# Fitting a minibinder to a carrier domain

Exposed nonpolar side chains are attractive things for a binder to cover, but when acidic groups lie among them, burying one kind risks stripping water from the other. This was the problem posed by a largely helical site on a carrier domain-containing protein from Micromonosporaceae.

Target sequence: MLPPVDDARQELEHHLIELWTAKLGKSPIGRQDNFFELGGDSLVAADVLMDIYLELHHEVDAWVLFMHPTVAELADAILDDAQNRPGE

Starting minibinder, 82 residues: QQRKSNNNNSKLTKRERKRLIRYLIRMAARMARNIMKMADKAKKSGSEDDEELEEMLEAFIELGAALLRRIEEAMEEMEEEQ

All structures and binding outcomes here came from computation, and none was measured. Every mutation was made in the binder, and each mutant was built from and compared with the incumbent, the best design up to that point.

## Mutant 1

Met27 to His was paired with Glu62 to Gln. In helix 2, Met27 had rested on target Leu49 and Ala62; in helix 3, Glu62 had grazed target Ser42.

Predicted affinity was far lower, and no reliable complex emerged. A rigid, polar ring may have fitted poorly where methionine could flex, though the mutations were not separated.

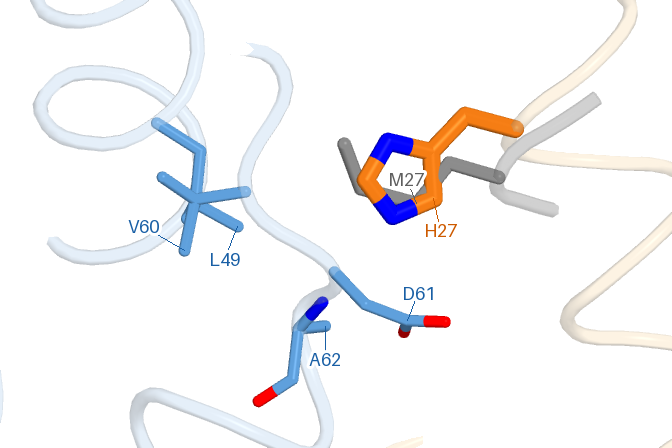
Met27 to His near target Leu49, Val60, Asp61 and Ala62, with the old side chain gray, the new one orange and target residues blue. Dashes in these pictures mark polar contacts in a single prediction; the text follows the consensus of the predictions, so the two can differ.

## Mutant 2

Helix 3 received Leu63 to Asp and Leu67 to Phe. Leu63 had lain against target Ser42, Ala45, Ala46 and Phe66, and Leu67 against Ala46.

The pair was predicted to be strongly deleterious, leaving the binding mode uncertain. Burying a carboxylate in this mostly nonpolar patch was probably costly, and phenylalanine may have added crowding.

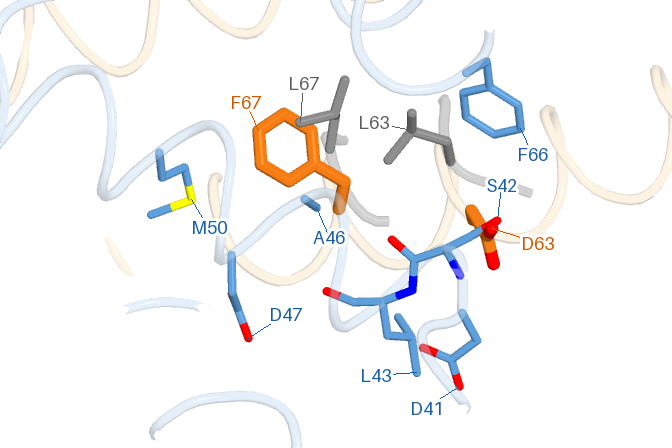
Leu63 to Asp and Leu67 to Phe, laid onto the earlier pose, near target Ser42, Ala46 and Phe66.

## Mutant 3

Met27 to Asn and Met31 to Gln altered neighboring turns of helix 2. Both methionines had touched target Ala62, and Met27 also Leu49.

Predicted affinity was higher, and this mutant became the incumbent. Asn27 hydrogen-bonded to the backbone of target Val60 and Ala62 and lay against Asp61, while Gln31 bonded to the backbone of Trp63. The amides apparently satisfied main-chain groups that methionine could only cover, outweighing some lost helix 3 contacts.

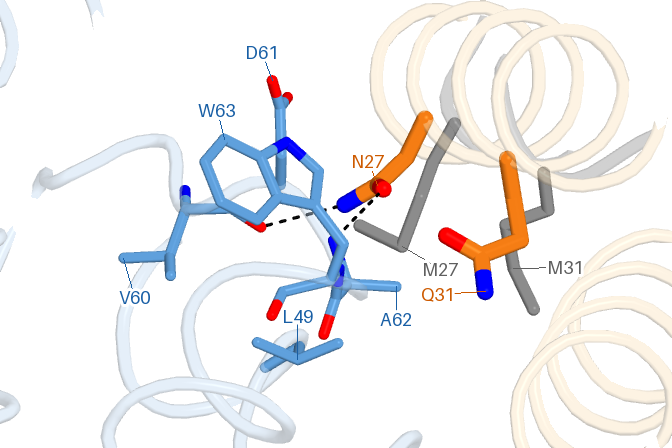
Met27 to Asn and Met31 to Gln beside target Val60, Asp61, Ala62 and Trp63.

## Mutant 4

Arg30 to Tyr came with Arg69 to Glu. Arg30, in helix 2, had formed a salt bridge with target Asp61; Arg69, in helix 3, had only brushed target Leu43.

The combination was predicted to be neutral, and the incumbent stayed. Tyr30 leaned on Asp61, and Glu69 remained marginal. Ring packing may have compensated for the lost charge pair.

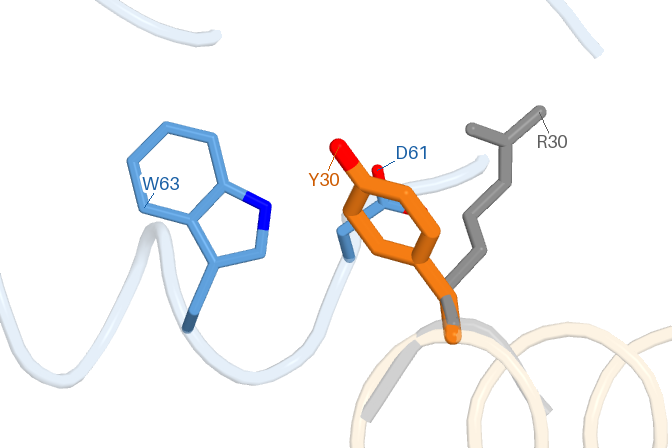
Arg30 to Tyr near target Asp61 and Trp63.

## Mutant 5

Leu12 to Val and Arg26 to Phe changed a loop residue resting on target Leu54 and a helix 2 residue salt-bridged to target Glu59.

Predicted affinity fell steeply. Neither replacement held a steady contact, plausibly because valine had less reach and phenylalanine offered the acid no countercharge.

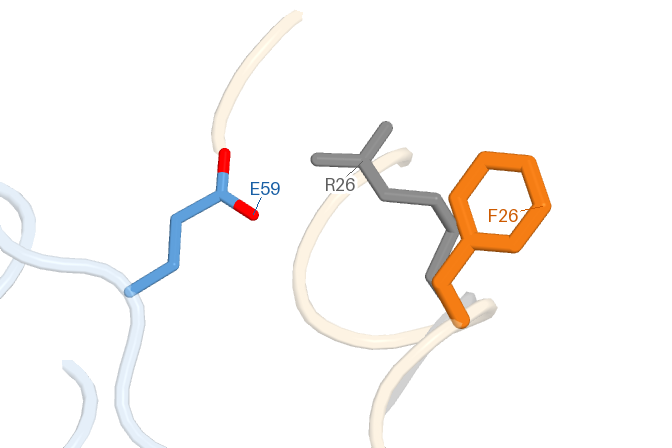
Arg26 to Phe beside target Glu59.

## Mutant 6

Asn8 to Tyr, in helix 1, accompanied Ala74 to Ile, in helix 3. Neither original residue had touched the target consistently.

These mutations were predicted to be beneficial and were carried forward. Tyr8 settled on target Met50 and Leu54, Ile74 grazed Met50, and binder Leu67 regained contact with target Ala46. Covering more nonpolar surface probably helped, with tyrosine the likelier, though unproven, contributor.

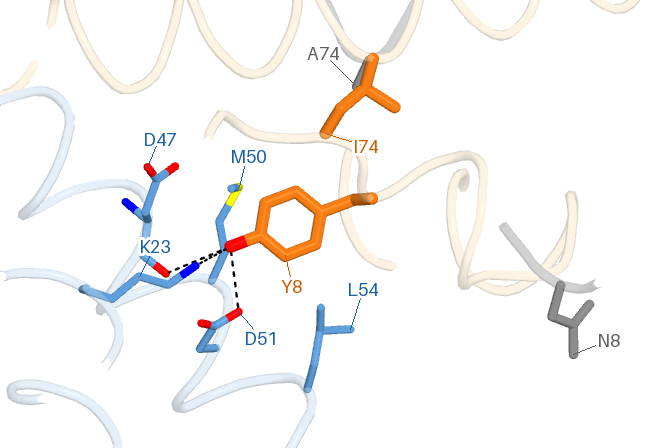
Asn8 to Tyr and Ala74 to Ile near target Met50, Asp51 and Leu54, with the old binder laid onto the new pose.

## Mutant 7

Tyr23 to Asn, Arg30 to Asp and Ala66 to Ile were combined. From helix 2, Tyr23 had contacted target Tyr53 and Glu59 and hydrogen-bonded to the Val60 backbone. Arg30 had paired with target Asp61, and Ala66, in helix 3, had sat against target Ser42 and Leu43.

Predicted affinity was much lower, with no dependable docking arrangement. Lost packing at 23, charge repulsion at 30 and added bulk at 66 were all possible causes.

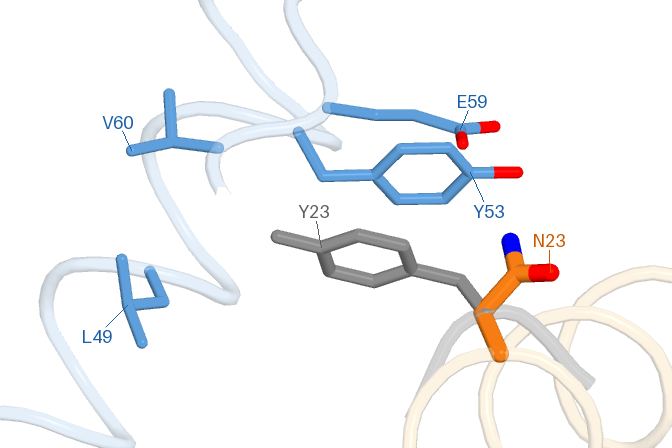
Tyr23 to Asn, laid onto the earlier pose, near target Tyr53, Glu59 and Val60.

## Mutant 8

Leu20 to Phe was joined by Leu63 to Val. Leu20, in helix 2, had covered target Met50, Tyr53 and Leu54; Leu63 had met target Ser42 and Ala62.

The predicted effect was severely deleterious. Phe20 kept the same partners, Val63 exchanged Ala62 for Phe66, and binder Met56 and Ala66 lost some packing. Side-chain shape seemed to matter even when nonpolar character was preserved.

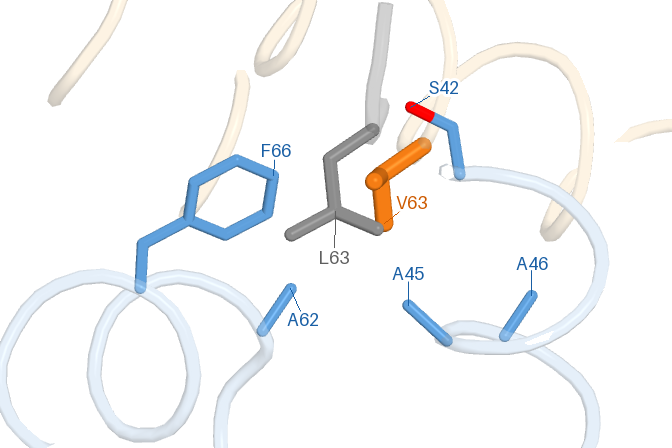
Leu63 to Val among target Ser42, Ala62 and Phe66.

## Mutant 9

The mutations were Asn34 to Gln and Leu63 to Arg. Asn34, in helix 2, had skimmed target Trp63, while Leu63 had nestled against target Ser42 and Ala62.

Predicted affinity dropped sharply, and the binder could not be placed with confidence. The likelier cause was a long, charged side chain entering a mostly nonpolar space.

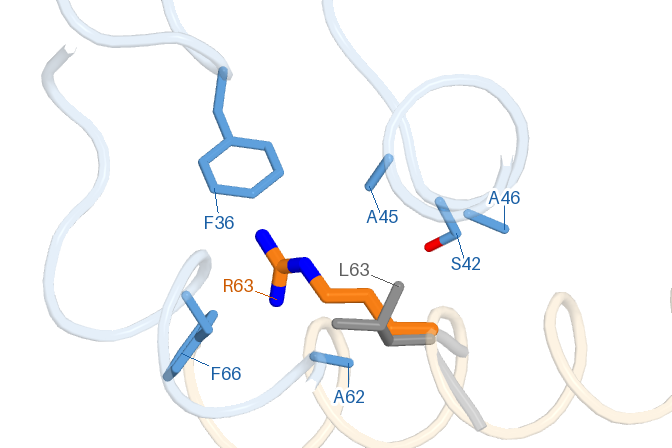
Leu63 to Arg near target Ser42, Ala46, Ala62 and Phe66.

## Mutant 10

This mutant carried Leu20 to Lys, Gln31 to Glu and Leu63 to Thr. Leu20 had touched target Met50, Tyr53 and Leu54, Gln31 had bonded to the target's Trp63 backbone, and Leu63 had met target Ser42 and Ala62.

The set was predicted to be highly deleterious and gave no convincing complex. Two nonpolar contacts had turned polar and an amide had lost its hydrogen-bond donor; any of these could have been responsible.

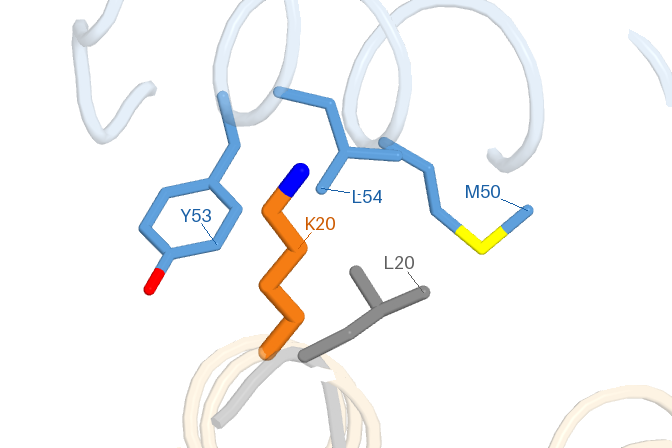
Leu20 to Lys, laid onto the earlier pose, near target Met50, Tyr53 and Leu54.

## Mutant 11

Leu12 to Val and Arg30 to Tyr were now tried together. Leu12 had rested on target Leu54, and Arg30 had paired with target Asp61.

Predicted affinity was lower. Val12 still reached Leu54, and Tyr30 lay on target Asp61 and Trp63 without a salt bridge. Because Tyr30 had been tolerated in mutant 4, suspicion fell on the shorter valine, although the background had changed.

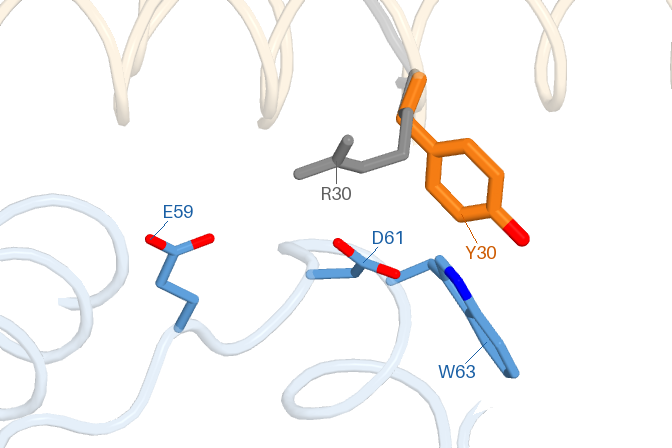
Arg30 to Tyr beside target Glu59, Asp61 and Trp63.

## Mutant 12

Leu63 to Phe and Ala66 to Arg enlarged neighbors on helix 3. Both had touched target Ser42, with Leu63 also meeting Ala62, and Ala66 meeting Leu43.

Predicted affinity was far lower, and no trustworthy binding mode was found. The extra bulk may have kept the helix from lying close to the target.

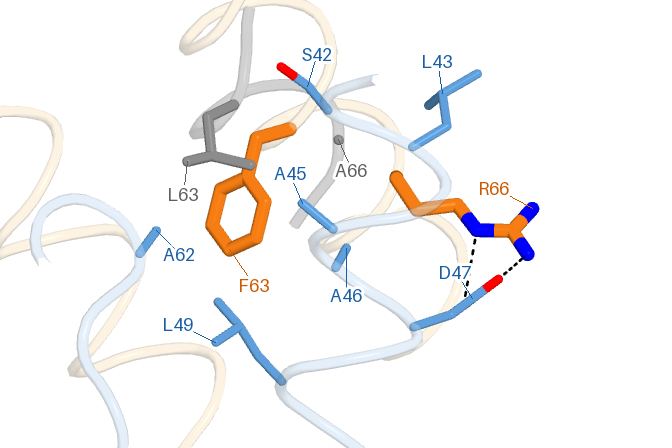
Leu63 to Phe and Ala66 to Arg near target Ser42, Leu43, Ala46 and Ala62.

## Mutant 13

Arg30 to Glu was combined with Ala59 to Gly. Arg30 had been salt-bridged to target Asp61, and Ala59, in helix 3, had abutted target Phe66.

Predicted affinity was essentially unchanged, so the incumbent remained. Glu30 only grazed Asp61, and Gly59 brushed target Ser42 and Phe66. The salt bridge thus appeared dispensable, and even an acid could be accommodated at 30.

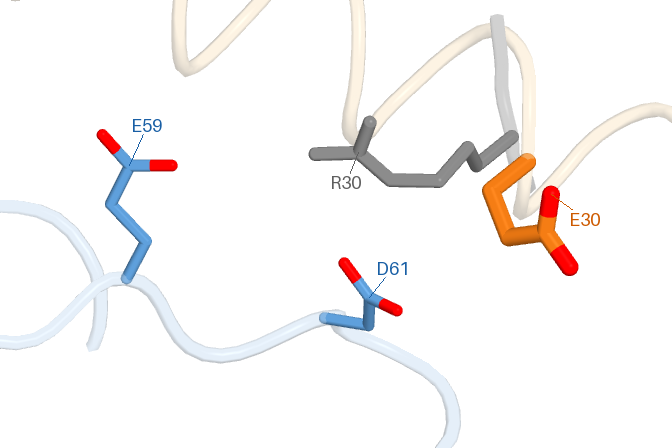
Arg30 to Glu near target Glu59 and Asp61.

## Mutant 14

Arg19 to Phe, Tyr23 to His and Phe60 to Tyr came next. In helix 2, Arg19 had skimmed target Tyr53, and Tyr23 had engaged Tyr53, Glu59 and the Val60 backbone. In helix 3, Phe60 had pressed on target Trp63 and Phe66.

A large loss of affinity was predicted, with the complex left poorly defined. Greater polarity at 23 or 60 may have disturbed nonpolar packing.

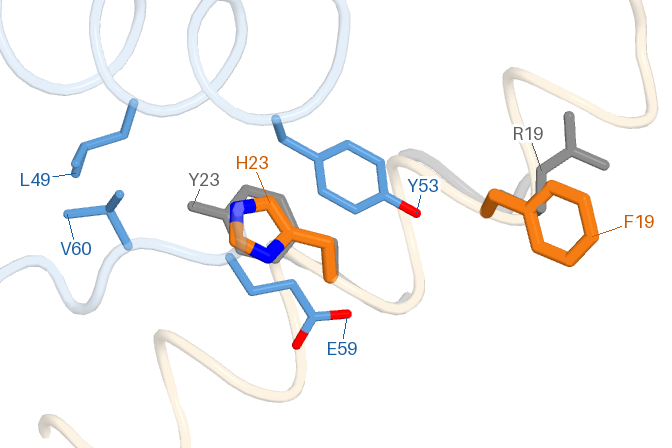
Tyr23 to His and Arg19 to Phe near target Leu49, Tyr53, Glu59 and Val60.

## Mutant 15

Tyr23 to Met, Ala59 to Gly and Glu77 to Ser were introduced. Tyr23 had contacted target Tyr53, Glu59 and the Val60 backbone, and Ala59 target Phe66. Glu77, in helix 3, had no stable partner.

Predicted affinity was higher, and all three mutations passed to the new incumbent. Met23 gave up the hydrogen bond but reached target Met50 as well as Tyr53 and Glu59. Gly59 grazed Phe66, and Ser77 stayed clear. Binder Arg30 gained a salt bridge to target Glu59 and binder Phe60 reached target Met67, while Leu12, Leu20 and Met56 of the binder lost some packing. Flexible methionine may have allowed a better seating, but its effect was not isolated.

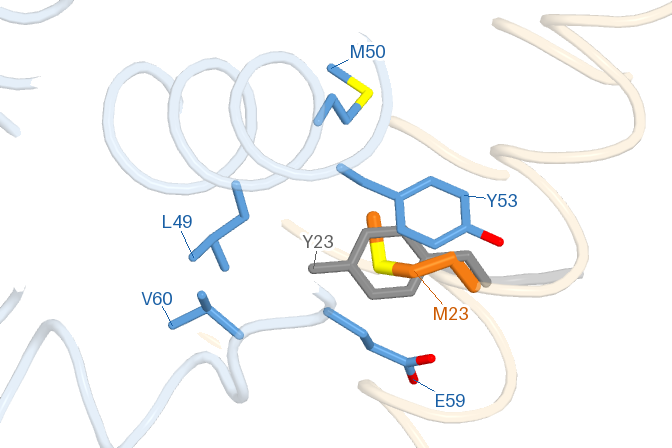
Tyr23 to Met among target Met50, Tyr53, Glu59 and Val60.

## Mutant 16

Arg3 to Glu, Glu62 to Ala and Glu81 to Met were tested together. Arg3, in helix 1, and Glu81, in the terminal loop, had no steady target contact; Glu62 had brushed target Ser42.

The mutations were predicted to be deleterious. Ala62 of the binder still brushed Ser42 and the others stayed away, so the contacts did not explain the result.

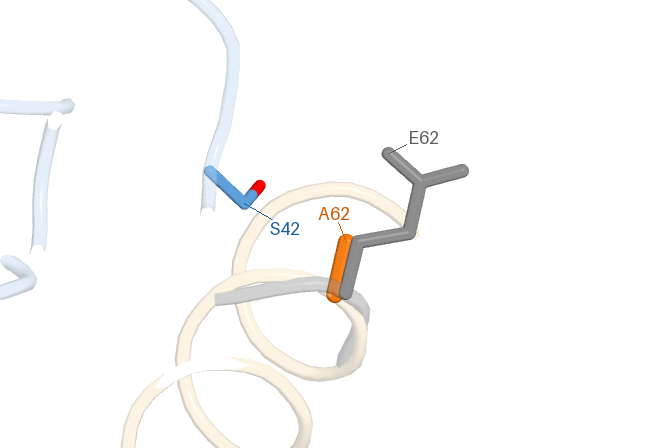
Glu62 to Ala beside target Ser42.

## Mutant 17

Helix 2 took Leu20 to Val, Leu24 to Gln and Gln31 to Asn. Both leucines had covered target Met50, with Leu20 also on Leu54, and Gln31 had bonded to the target's Trp63 backbone.

Predicted affinity was markedly lower. Val20 kept its partners, and Gln24 retained Met50 while bonding to the target's Ala46 backbone, but Asn31 lost contact. The shorter amide probably could not reach, and nonpolar coverage of Met50 may also have thinned.

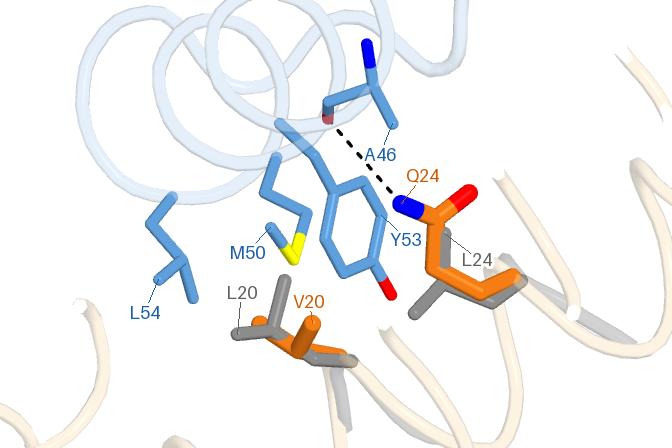
Leu20 to Val and Leu24 to Gln near target Ala46, Met50 and Leu54.

## Mutant 18

Leu12 to Met, Ala66 to Ile and Arg70 to Lys were made together. Leu12 had by now only grazed target Leu54, and Ala66 had sat on target Ser42 and Leu43. Arg70, in helix 3, had lain across target Leu43 and Met50 while salt-bridging Asp47.

The outcome was predicted to be strongly deleterious. Met12 engaged Leu54, Ile66 kept its partners, and Lys70 preserved the salt bridge while trading Leu43 for Ala46. Binder Phe60 and Arg69 lost their hold on target Met67 and Leu43, respectively, suggesting that helix 3 had shifted, perhaps to accommodate isoleucine.

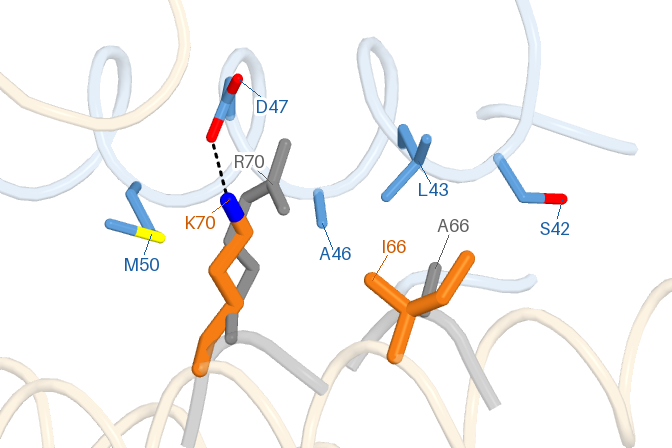
Arg70 to Lys and Ala66 to Ile near target Ser42, Leu43, Asp47 and Met50.

## The resulting design

Mutant 15 was the best overall, combining its own mutations with those of mutants 3 and 6. Its interface was modelled with confidence, and its predicted affinity was far higher than that of the start.

Final sequence: QQRKSNNYNSKLTKRERKRLIRMLIRNAARQARNIMKMADKAKKSGSEDDEELEEMLEGFIELGAALLRRIEEIMESMEEEQ

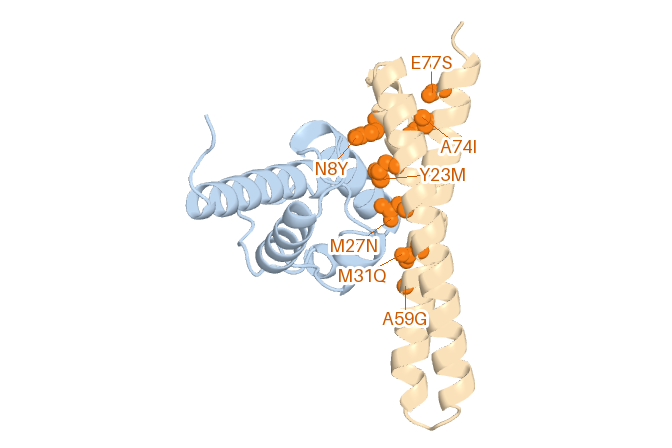
The final complex, with the target pale blue, the binder pale orange and side chains differing from the start as orange spheres.

## What the predictions favored

Because mutations came in groups, these preferences remained inferences. Around target Met50, Tyr53 and Leu54, the predictions favored nonpolar cover from binder Leu20, Met23, Leu24 and Tyr8, which finally also hydrogen-bonded to target Asp51. Along the target backbone from Val60 to Trp63, they favored amides of the right length: Asn at 27 and Gln at 31.

On helix 3, they favored keeping Phe60 against target Trp63, Phe66 and Met67, Leu63 against Ser42, Ala62 and Phe66, and a small residue at 66 beside Ser42 and Leu43. Binder Arg26 and Arg70 supplied countercharges for target Glu59 and Asp47, whereas position 30 was more permissive.

The changes to avoid were those that recurred in mutants with much lower predicted affinity: replacing Leu20 or Leu63, even with another nonpolar residue, putting Asn or His at 23, altering the charge or reach of Gln31, and adding bulk at 66.